Changes to a nanobody against a Myroides adenylyltransferase/cytidyltransferase family protein

Target, an adenylyltransferase/cytidyltransferase family protein from Myroides, possibly a single domain of it: MKTGITFIAFDHLHAGYISMLEEAKSQCDYLIVGLQTNPNNKKDYKVLTPKSLVERYIQLNACKYVDEIVPYITDQDLEDIMCSFNIDVRIIGEEYKGKNFTAKSYCLKKGIEIYYNKR

Starting nanobody, numbered sequentially along the chain: QVQLVESGGGLVQVGGSLRLSCVVSGSNVTFYTFGWYRQAPGKRREMVADINFFDLTNYAGSVKGRFTISRDNAKKTSYLQMNNVKPEDTGVYYCRLKFGGEYWGQGTQVTVSS

Here is the predicted structure of the unmutated complex.
């Protein structure tokens, strides 16, 4: 079983995000989605409310491409998630191709595939 | 290694109550999504109840109003409270955890007798 992970922040799950998730799911058998709880500021998570996060969770959970959802707030939470699970492929937007991003060095060290999502 | 251990199964009279427990070991994270499934002899394993990290719950129609799923994150434990049990509740009860994949316990037998 090939396990993939992608990390997203969104207000509403519009068709662009669904298409991105479809492409991500095509790269694995089991897709984990990291749901950022504070989409506007990674360093300030006090804005998170259970209702807002719950609403975004419900939208994401209704997507047929998503097998598991995990919440995260900080870059450290993202790194902790990457270390805690057995990940085969990290899916990230193509705008990061040739750039650094959270846990990139961990992926390279562990031989985790990095797939650049075309959207 | 993530492991699940179910307990609390046994013999219970029709109309009685039983509480099952599922303890997670080998994990350092605090967000857990638990499910309880059951399998009667010769039948497929079926969902009984689940609970996510927001305490949102779902129940199979056959147990709704009689069973209650809960969790205690500090103890890394999920509970299934079984009330007003019926003969059709007989089977092996399995705990399932979603934690970067699916993990299953070995199961605990519940037998409902008249």
């Amino acid at each position: 079983m090939k396990t993939g992970i992608t990390f997203i922040a969104f207000d509403h799950l519009h068709a662009g995000y669904i298409s991105m998730l479809e492409e991500a799911k095509s790269q694995c058998d089991y897709l984990i989605v990291g749901l950022q709880t504070n989409p506007n500021n990674k360093k300030d998570y006090k804005v998170l409310t259970p209702k807002s996060l719950v609403e975004r969770y419900i939208q994401l959970n209704a997507c047929k491409y998503v097998d598991e959802i995990v919440p995260y707030i900080t870059d450290q939470d993202l790194e902790d998630i990457m270390c805690s699970f057995n990940i085969d492929v990290r899916i990230i937007g193509e705008e990061y191709k040739g750039k650094n991003f959270t846990a990139k060095s961990y992926c390279l060290k562990k031989g985790i595939e990095i797939y650049y999502n075309k959207r | 290694q993530v492991q699940l251990v179910e307990s609390g199964g046994g013999l219970v009279q029709v109309g009685g109550s039983l509480r099952l427990s599922c303890v997670v070991s080998g994990s350092n994270v605090t967000f857990y999504t638990f499910g309880w499934y059951r399998q009667a002899p010769g039948k497929r394993r079926e969902m009984v109840a689940d609970i996510n990290f927001f305490d949102l719950t779902n129940y199979a129609g056959s147990v709704k109003g009689r069973f209650t799923i809960s969790r205690d994150n500090a103890k890394k434990t999920s509970y299934l409270q079984m009330n007003n049990v019926k003969p059709e509740d007989t089977g092996v009860y399995y705990c399932r955890l979603k934690f970067g994949g699916e993990y299953w316990g070995q199961g605990t037998q519940v037998t409902v007798s008249s």

All structures and binding outcomes described here were computed, and none was measured.

The first candidate was F31R, in the binder's CDR1, where F31 had no steady contact with the target. With F31R applied, predicted binding was about the same. The arginine found no steady partner either, which probably explains the indifference to such different chemistry. Binder F53 lost its contact with target Y57, at no evident cost. The starting design remained the running best.

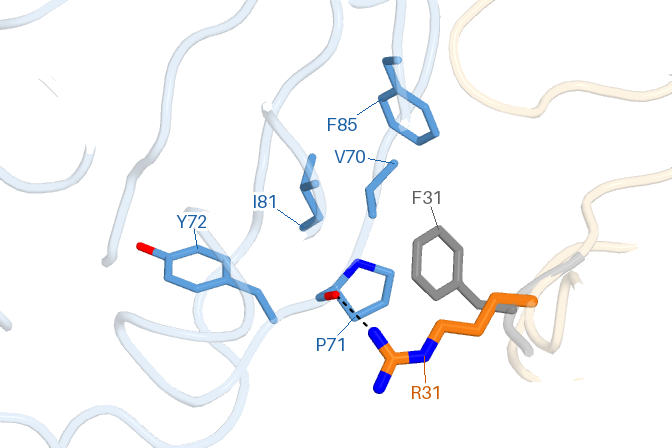
F31R near target V70, P71, Y72, I81 and F85, with the old side chain in gray, the new one in orange and target residues in blue. Throughout, dashed lines are the polar contacts of just the one model drawn; the text follows the consensus of the predictions, so the two can differ.

Next came G100D, in CDR3. The backbone of binder G100 formed a hydrogen bond with E68, on a strand of the target. With G100D in place, the binder fell far below the running best in predicted binding. It could not be placed reliably on the target, so there were no new contacts to read. A carboxylate so near the acidic E68 may have been repelled, or the loop may have needed glycine's flexibility.

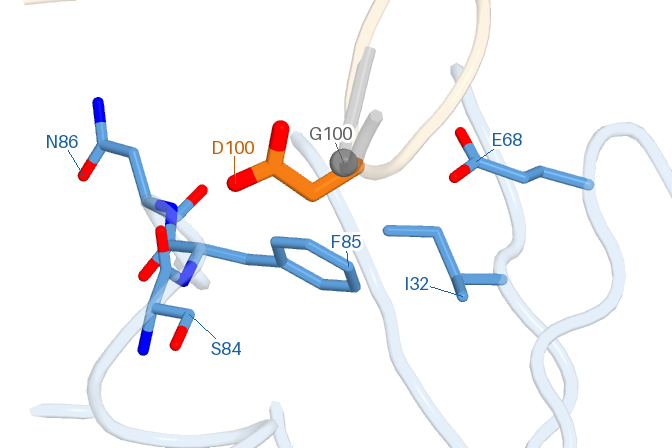
G100D laid onto the earlier design's pose, near target I32, E68 and F85.

Farther along CDR3, binder E102 only grazed Y30, another strand residue of the target. The change was E102I, and the modelled hold on the target became tighter. The isoleucine packed against Y30. A branched hydrocarbon is probably a better neighbor for that aromatic ring than a charged group that prefers to stay in water. E102I was carried forward as the new running best.

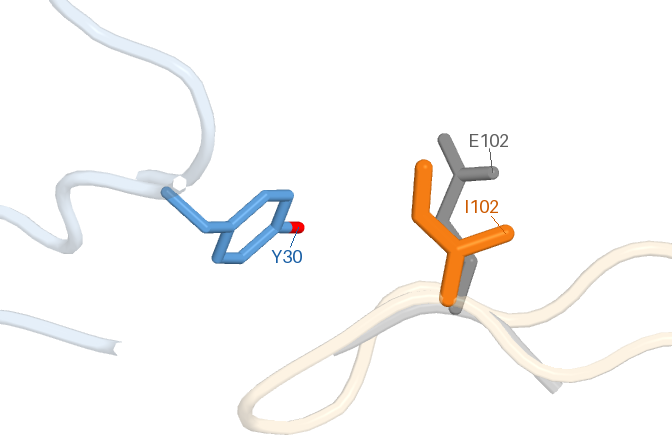
E102I beside target Y30.

F53S was tried in CDR2, where binder F53 now rested against target P71. Introduced into the running best, it produced a predicted loss in binding. The serine merely brushed target I69, V70 and P71. Around it, binder F31 picked up target S84, and binder F54 left target V54 and gained V70 and P71, while binder G101 lost its backbone hydrogen bond to target E68. A small polar side chain seemed unable to cover this nonpolar patch, and the shuffling of its neighbors did not compensate.

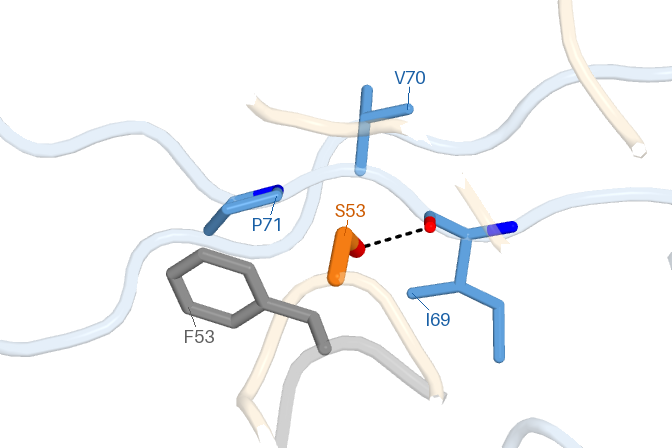
F53S with target I69, V70 and P71.

Binder K98, in CDR3, donated a hydrogen bond to the backbone of target D67 and lay against E68. Introduced into the binder, K98N gave a compromised predicted affinity. The asparagine still touched E68, but the bond to D67 was gone. It was probably too short to reach, and it also lacked the positive charge that suits a pair of acidic target residues. The lysine was retained.

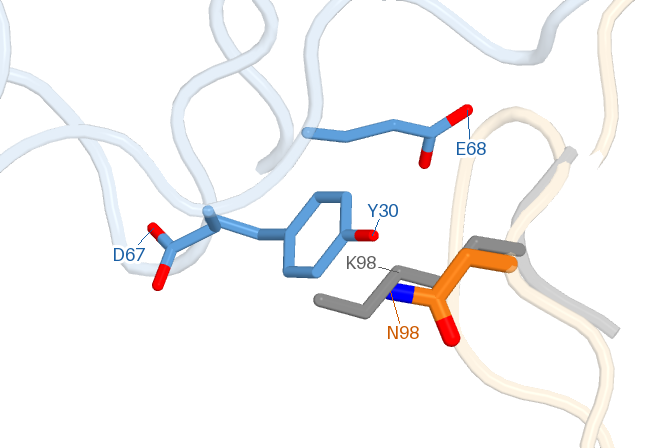
K98N with target Y30, D67 and E68.

The following candidate, N52V, changed a CDR2 residue that packed against Y57 on a target helix. With N52V applied, binding was presumably maintained. The valine sat against the same tyrosine. Since a polar and a nonpolar side chain of similar size did about equally well, this contact probably depended little on the asparagine's amide. The running best kept N52.

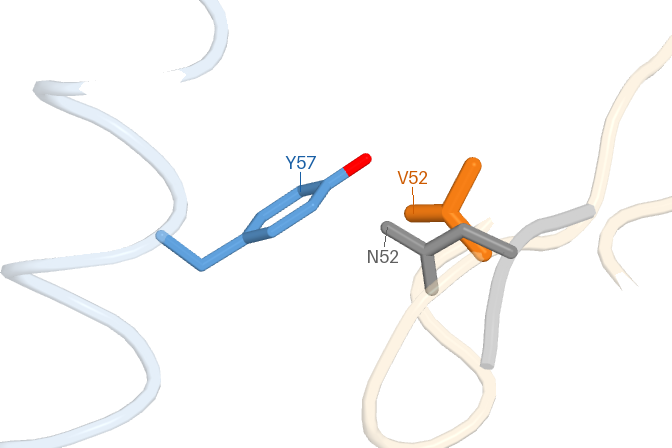
N52V beside target Y57.

G100P returned to the binder glycine whose backbone bonded to target E68. With it in place, the binder was predicted to underperform the running best by a wide margin, and no dependable binding arrangement emerged. Proline has no backbone NH to donate and restricts the angles the chain can adopt. Either property could have kept CDR3 from lining up with the target strand.

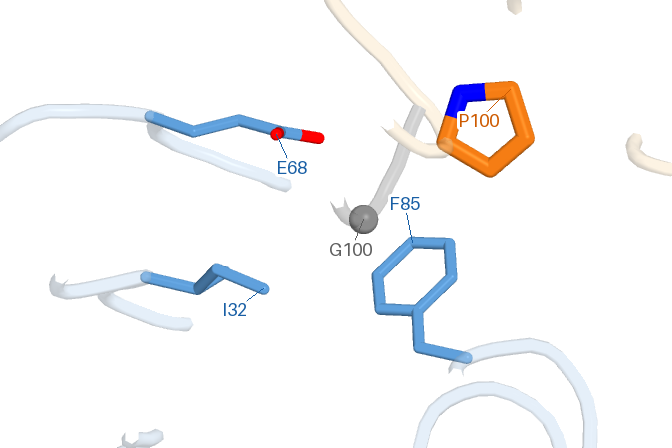
G100P laid onto the earlier design's pose, near target I32, E68 and F85.

The adjacent binder residue, G101, also made a backbone hydrogen bond to target E68. The change here was G101S, and the computed hold on the target was much looser. The position of the binder became uncertain. Serine is a small addition, so the size of the loss suggested either very little room or a backbone shape that only glycine adopts easily.

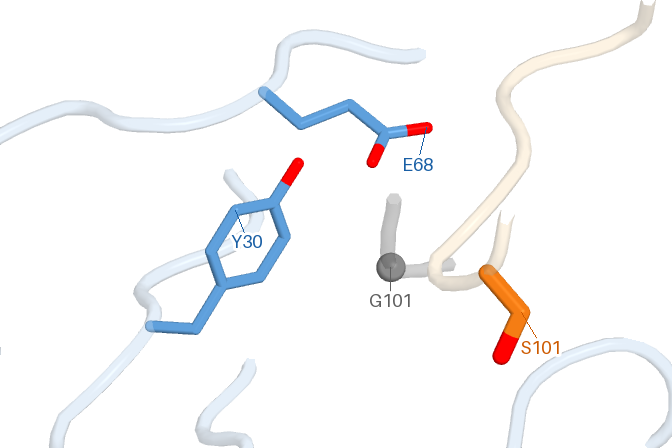
G101S near target Y30 and E68.

K98H put an imidazole ring in place of the binder lysine that bonded to the backbone of target D67 and touched E68. Introduced into the running best, it produced a large loss in predicted binding. The histidine stayed against E68 and formed a hydrogen bond with target Y30, and binder L56 gained a contact with target V54. The bond to D67 was again missing, however. The new contacts apparently could not replace a long, charged side chain, though they did not explain why histidine fared so poorly.

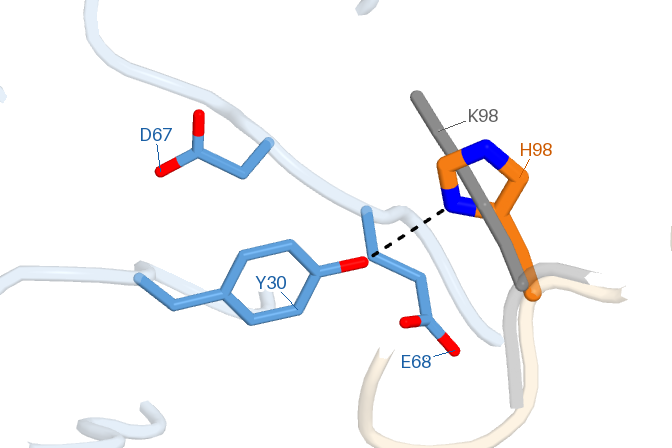
K98H with target Y30, D67 and E68.

G100W placed the largest side chain on binder position 100, where glycine offered a backbone hydrogen bond to target E68. Introduced into the binder, it gave a lower predicted affinity. The tryptophan kept that bond and packed against target I5, I32, V70, I81 and F85. Meanwhile binder K98 lost its packing against E68, and binder F99 lost a backbone hydrogen bond to the same residue. There was evidently room for a side chain here, but filling this hydrophobic patch seemed to disturb the loop's fit along the strand, and the added contacts did not make up for it.

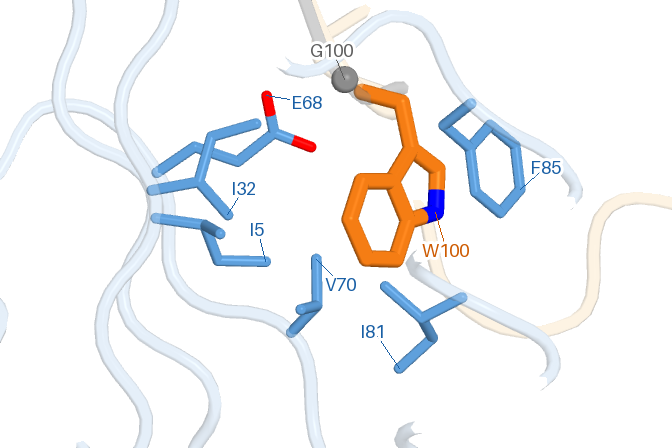
G100W among target I5, I32, E68, V70, I81 and F85.

In G100N, the same binder glycine, with its backbone bond to target E68, became a neutral amide. With G100N applied, binding was predicted to be sharply reduced, and the complex could not be modelled with confidence. Negative charge therefore seemed an incomplete explanation for the earlier aspartate result. Both changes may have pointed a polar group at the hydrophobic patch that tryptophan had occupied.

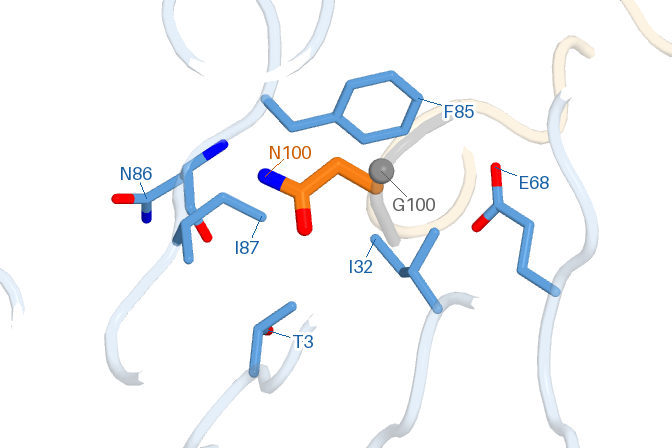
G100N near target I32, E68, F85, N86 and I87.

G101P changed the other binder glycine whose backbone bonded to target E68. With G101P in place, the binder badly underperformed the running best in the prediction and had no reliable placement. Proline removes the backbone NH and stiffens the loop, but serine had done neither to that degree and had also cost heavily. The loss of glycine itself was the more likely common cause.

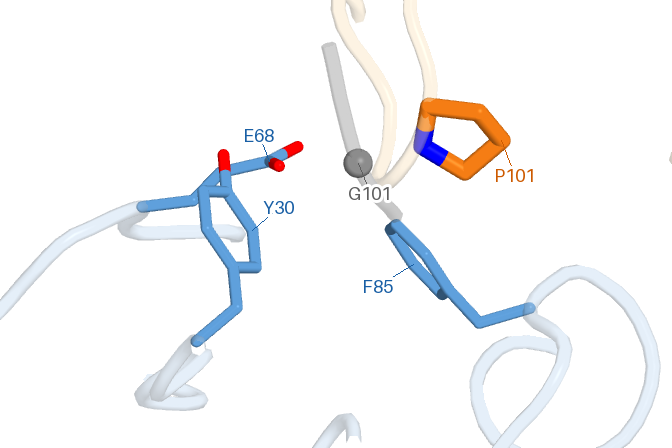
G101P near target Y30, E68 and F85.

The change G100K brought a positive charge to the binder position whose glycine backbone bonded to target E68. The expected hold on the target was far looser, with no trustworthy model of the complex. Any attraction to E68 was apparently not enough. Acidic, neutral polar and basic side chains had now fared alike here, consistent with a loop that favors glycine and faces a nonpolar surface.

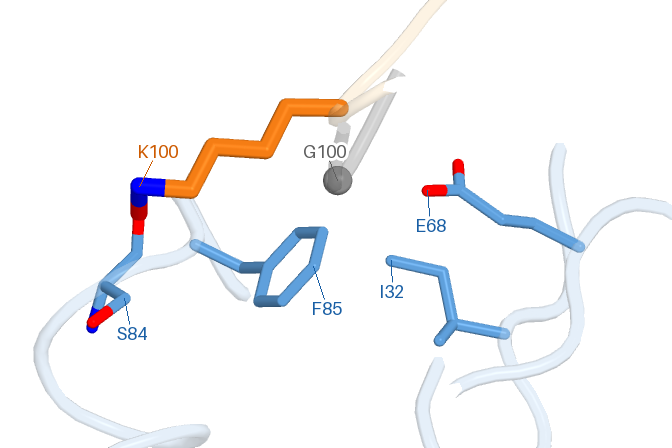
G100K near target I32, E68, S84 and F85.

K98S shortened the binder side chain that reached the backbone of target D67 and packed against E68. Introduced into the running best, it produced a steep predicted loss in binding. The serine made only glancing contact with target Y30 and E68, and the binder shifted on the target. Every replacement for K98 had lost the bond to D67, which suggested that the lysine helped fix CDR3 in position.

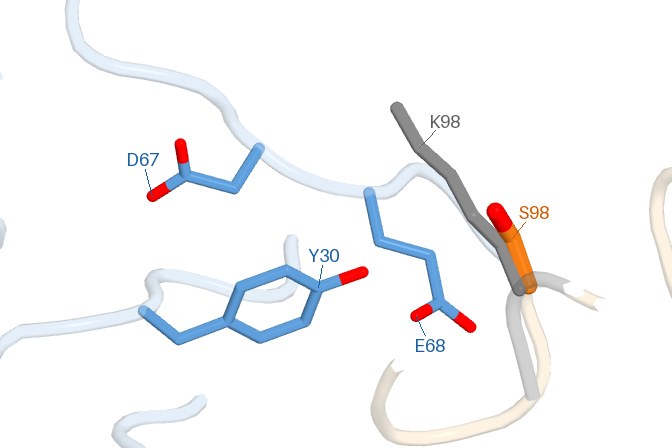
K98S with target Y30, D67 and E68.

G101V added a branched, nonpolar side chain where binder G101 made its backbone bond to target E68. Introduced into the binder, it gave a severely compromised computed affinity, and no well-defined complex was obtained. Hydrophobic character had helped at neighboring position 102 but did not help here. Valine's branching limits backbone angles, which could have strained a turn shaped around glycine.

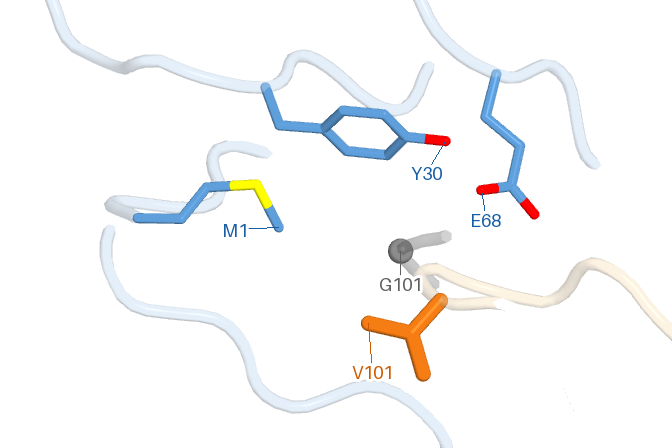
G101V near target M1, Y30 and E68.

G101N offered a polar amide at that same binder position, in place of the glycine bonded through its backbone to target E68. With G101N applied, binding was presumably much reduced, and the binder's location on the target was again unresolved. Asparagine can often stand in for glycine in turns, so the result hinted that crowding might matter here as well as backbone shape.

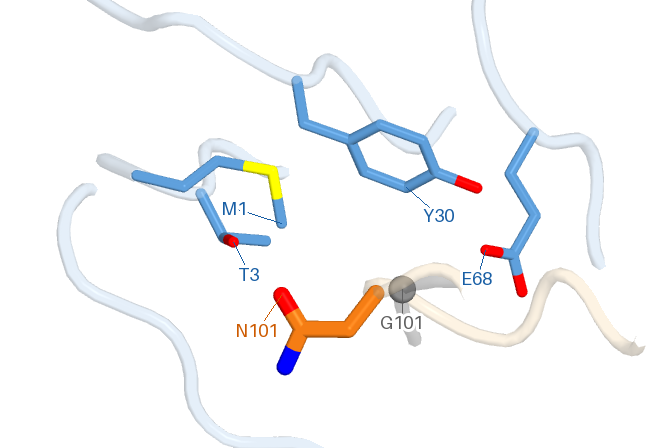
G101N laid onto the earlier design's pose, near target M1, T3, Y30 and E68.

G101F put an aromatic ring on binder position 101, where the glycine backbone bonded to target E68. With it in place, the binder was predicted to trail the running best by a long way. No convincing arrangement was found, so there was no evidence that the ring could use nearby target Y30. Small, large, polar and nonpolar replacements had all behaved alike, pointing to a need for glycine.

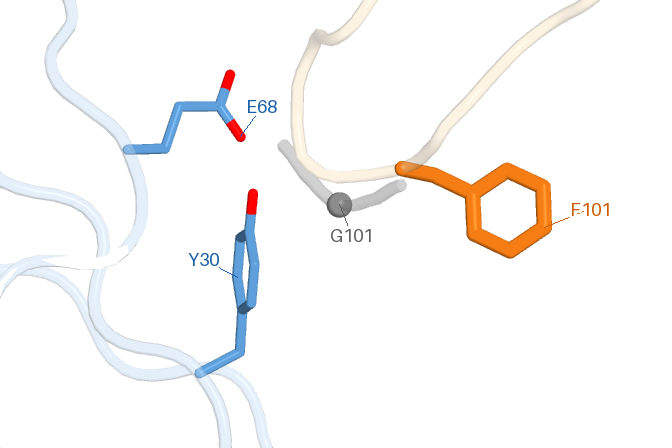
G101F near target Y30 and E68.

Back in CDR2, binder F53 packed against target P71. The change was F53W, and the predicted hold on the target was tighter. The tryptophan spread across target T37, L53, Y57, I69, V70 and P71, and formed a hydrogen bond with the backbone of I69. Its larger ring probably bridged the helix and strand more fully, while the indole NH supplied a donor that phenylalanine lacks. This agreed with the loss seen for serine. F53W joined E102I in the running best.

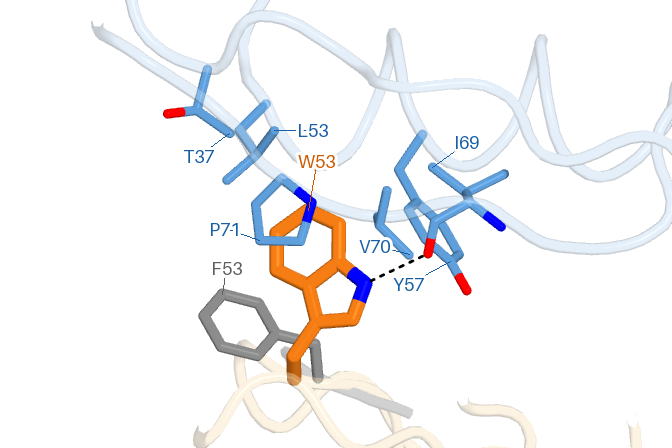
F53W among target T37, L53, Y57, I69, V70 and P71.

Y32S changed a CDR1 residue of the binder that had no steady contact with the target. Introduced into the running best, it produced a gain in predicted binding. The serine made no steady contact either, so the contacts did not explain the result. Removing the bulky ring may have let nearby loops settle differently, but that was only a guess. Y32S was carried forward.

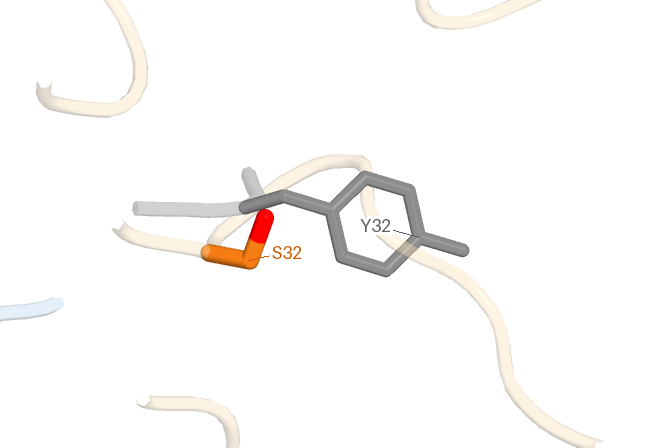
Y32S, with no target residue close enough to be drawn.

The best design overall carried Y32S+F53W+E102I. It was predicted to bind far better than the starting nanobody, and its interface was modelled with confidence.

Final sequence: QVQLVESGGGLVQVGGSLRLSCVVSGSNVTFSTFGWYRQAPGKRREMVADINWFDLTNYAGSVKGRFTISRDNAKKTSYLQMNNVKPEDTGVYYCRLKFGGIYWGQGTQVTVSS

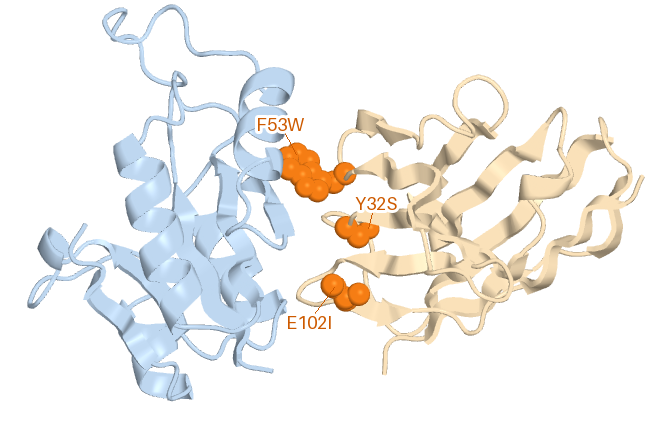
The whole final complex, with the target in pale blue, the binder in pale orange and the side chains that differ from the start as orange spheres.

Taken together, the predictions favored a binder that ran its CDR3 backbone along target E68 and covered the neighboring nonpolar surface with CDR2. In CDR3 they favored glycine at both 100 and 101, each hydrogen bonded to E68, a long, positive lysine at 98 to reach the backbone of target D67, and hydrophobic isoleucine at 102 against target Y30. In CDR2 they favored a large aromatic at 53, with tryptophan the best tried, spanning target L53, Y57 and I69 to P71 and bonding to the strand's backbone. Binder position 52 accepted asparagine or valine against target Y57, and serine was preferred to tyrosine at binder position 32 for reasons that remained unclear.

Other final contacts came from binder F54 on target L53, V54 and Y57, binder L56 on target Y57, and binder F99 on target F85, though none of these positions was varied. Binder F31 ended up against target V70, P71 and I81, so its early tolerance of arginine might no longer hold. The predictions argued against replacing either G100 or G101, even for extra hydrophobic contact, against exchanging K98 for a shorter or uncharged residue, and against a small polar side chain at binder position 53.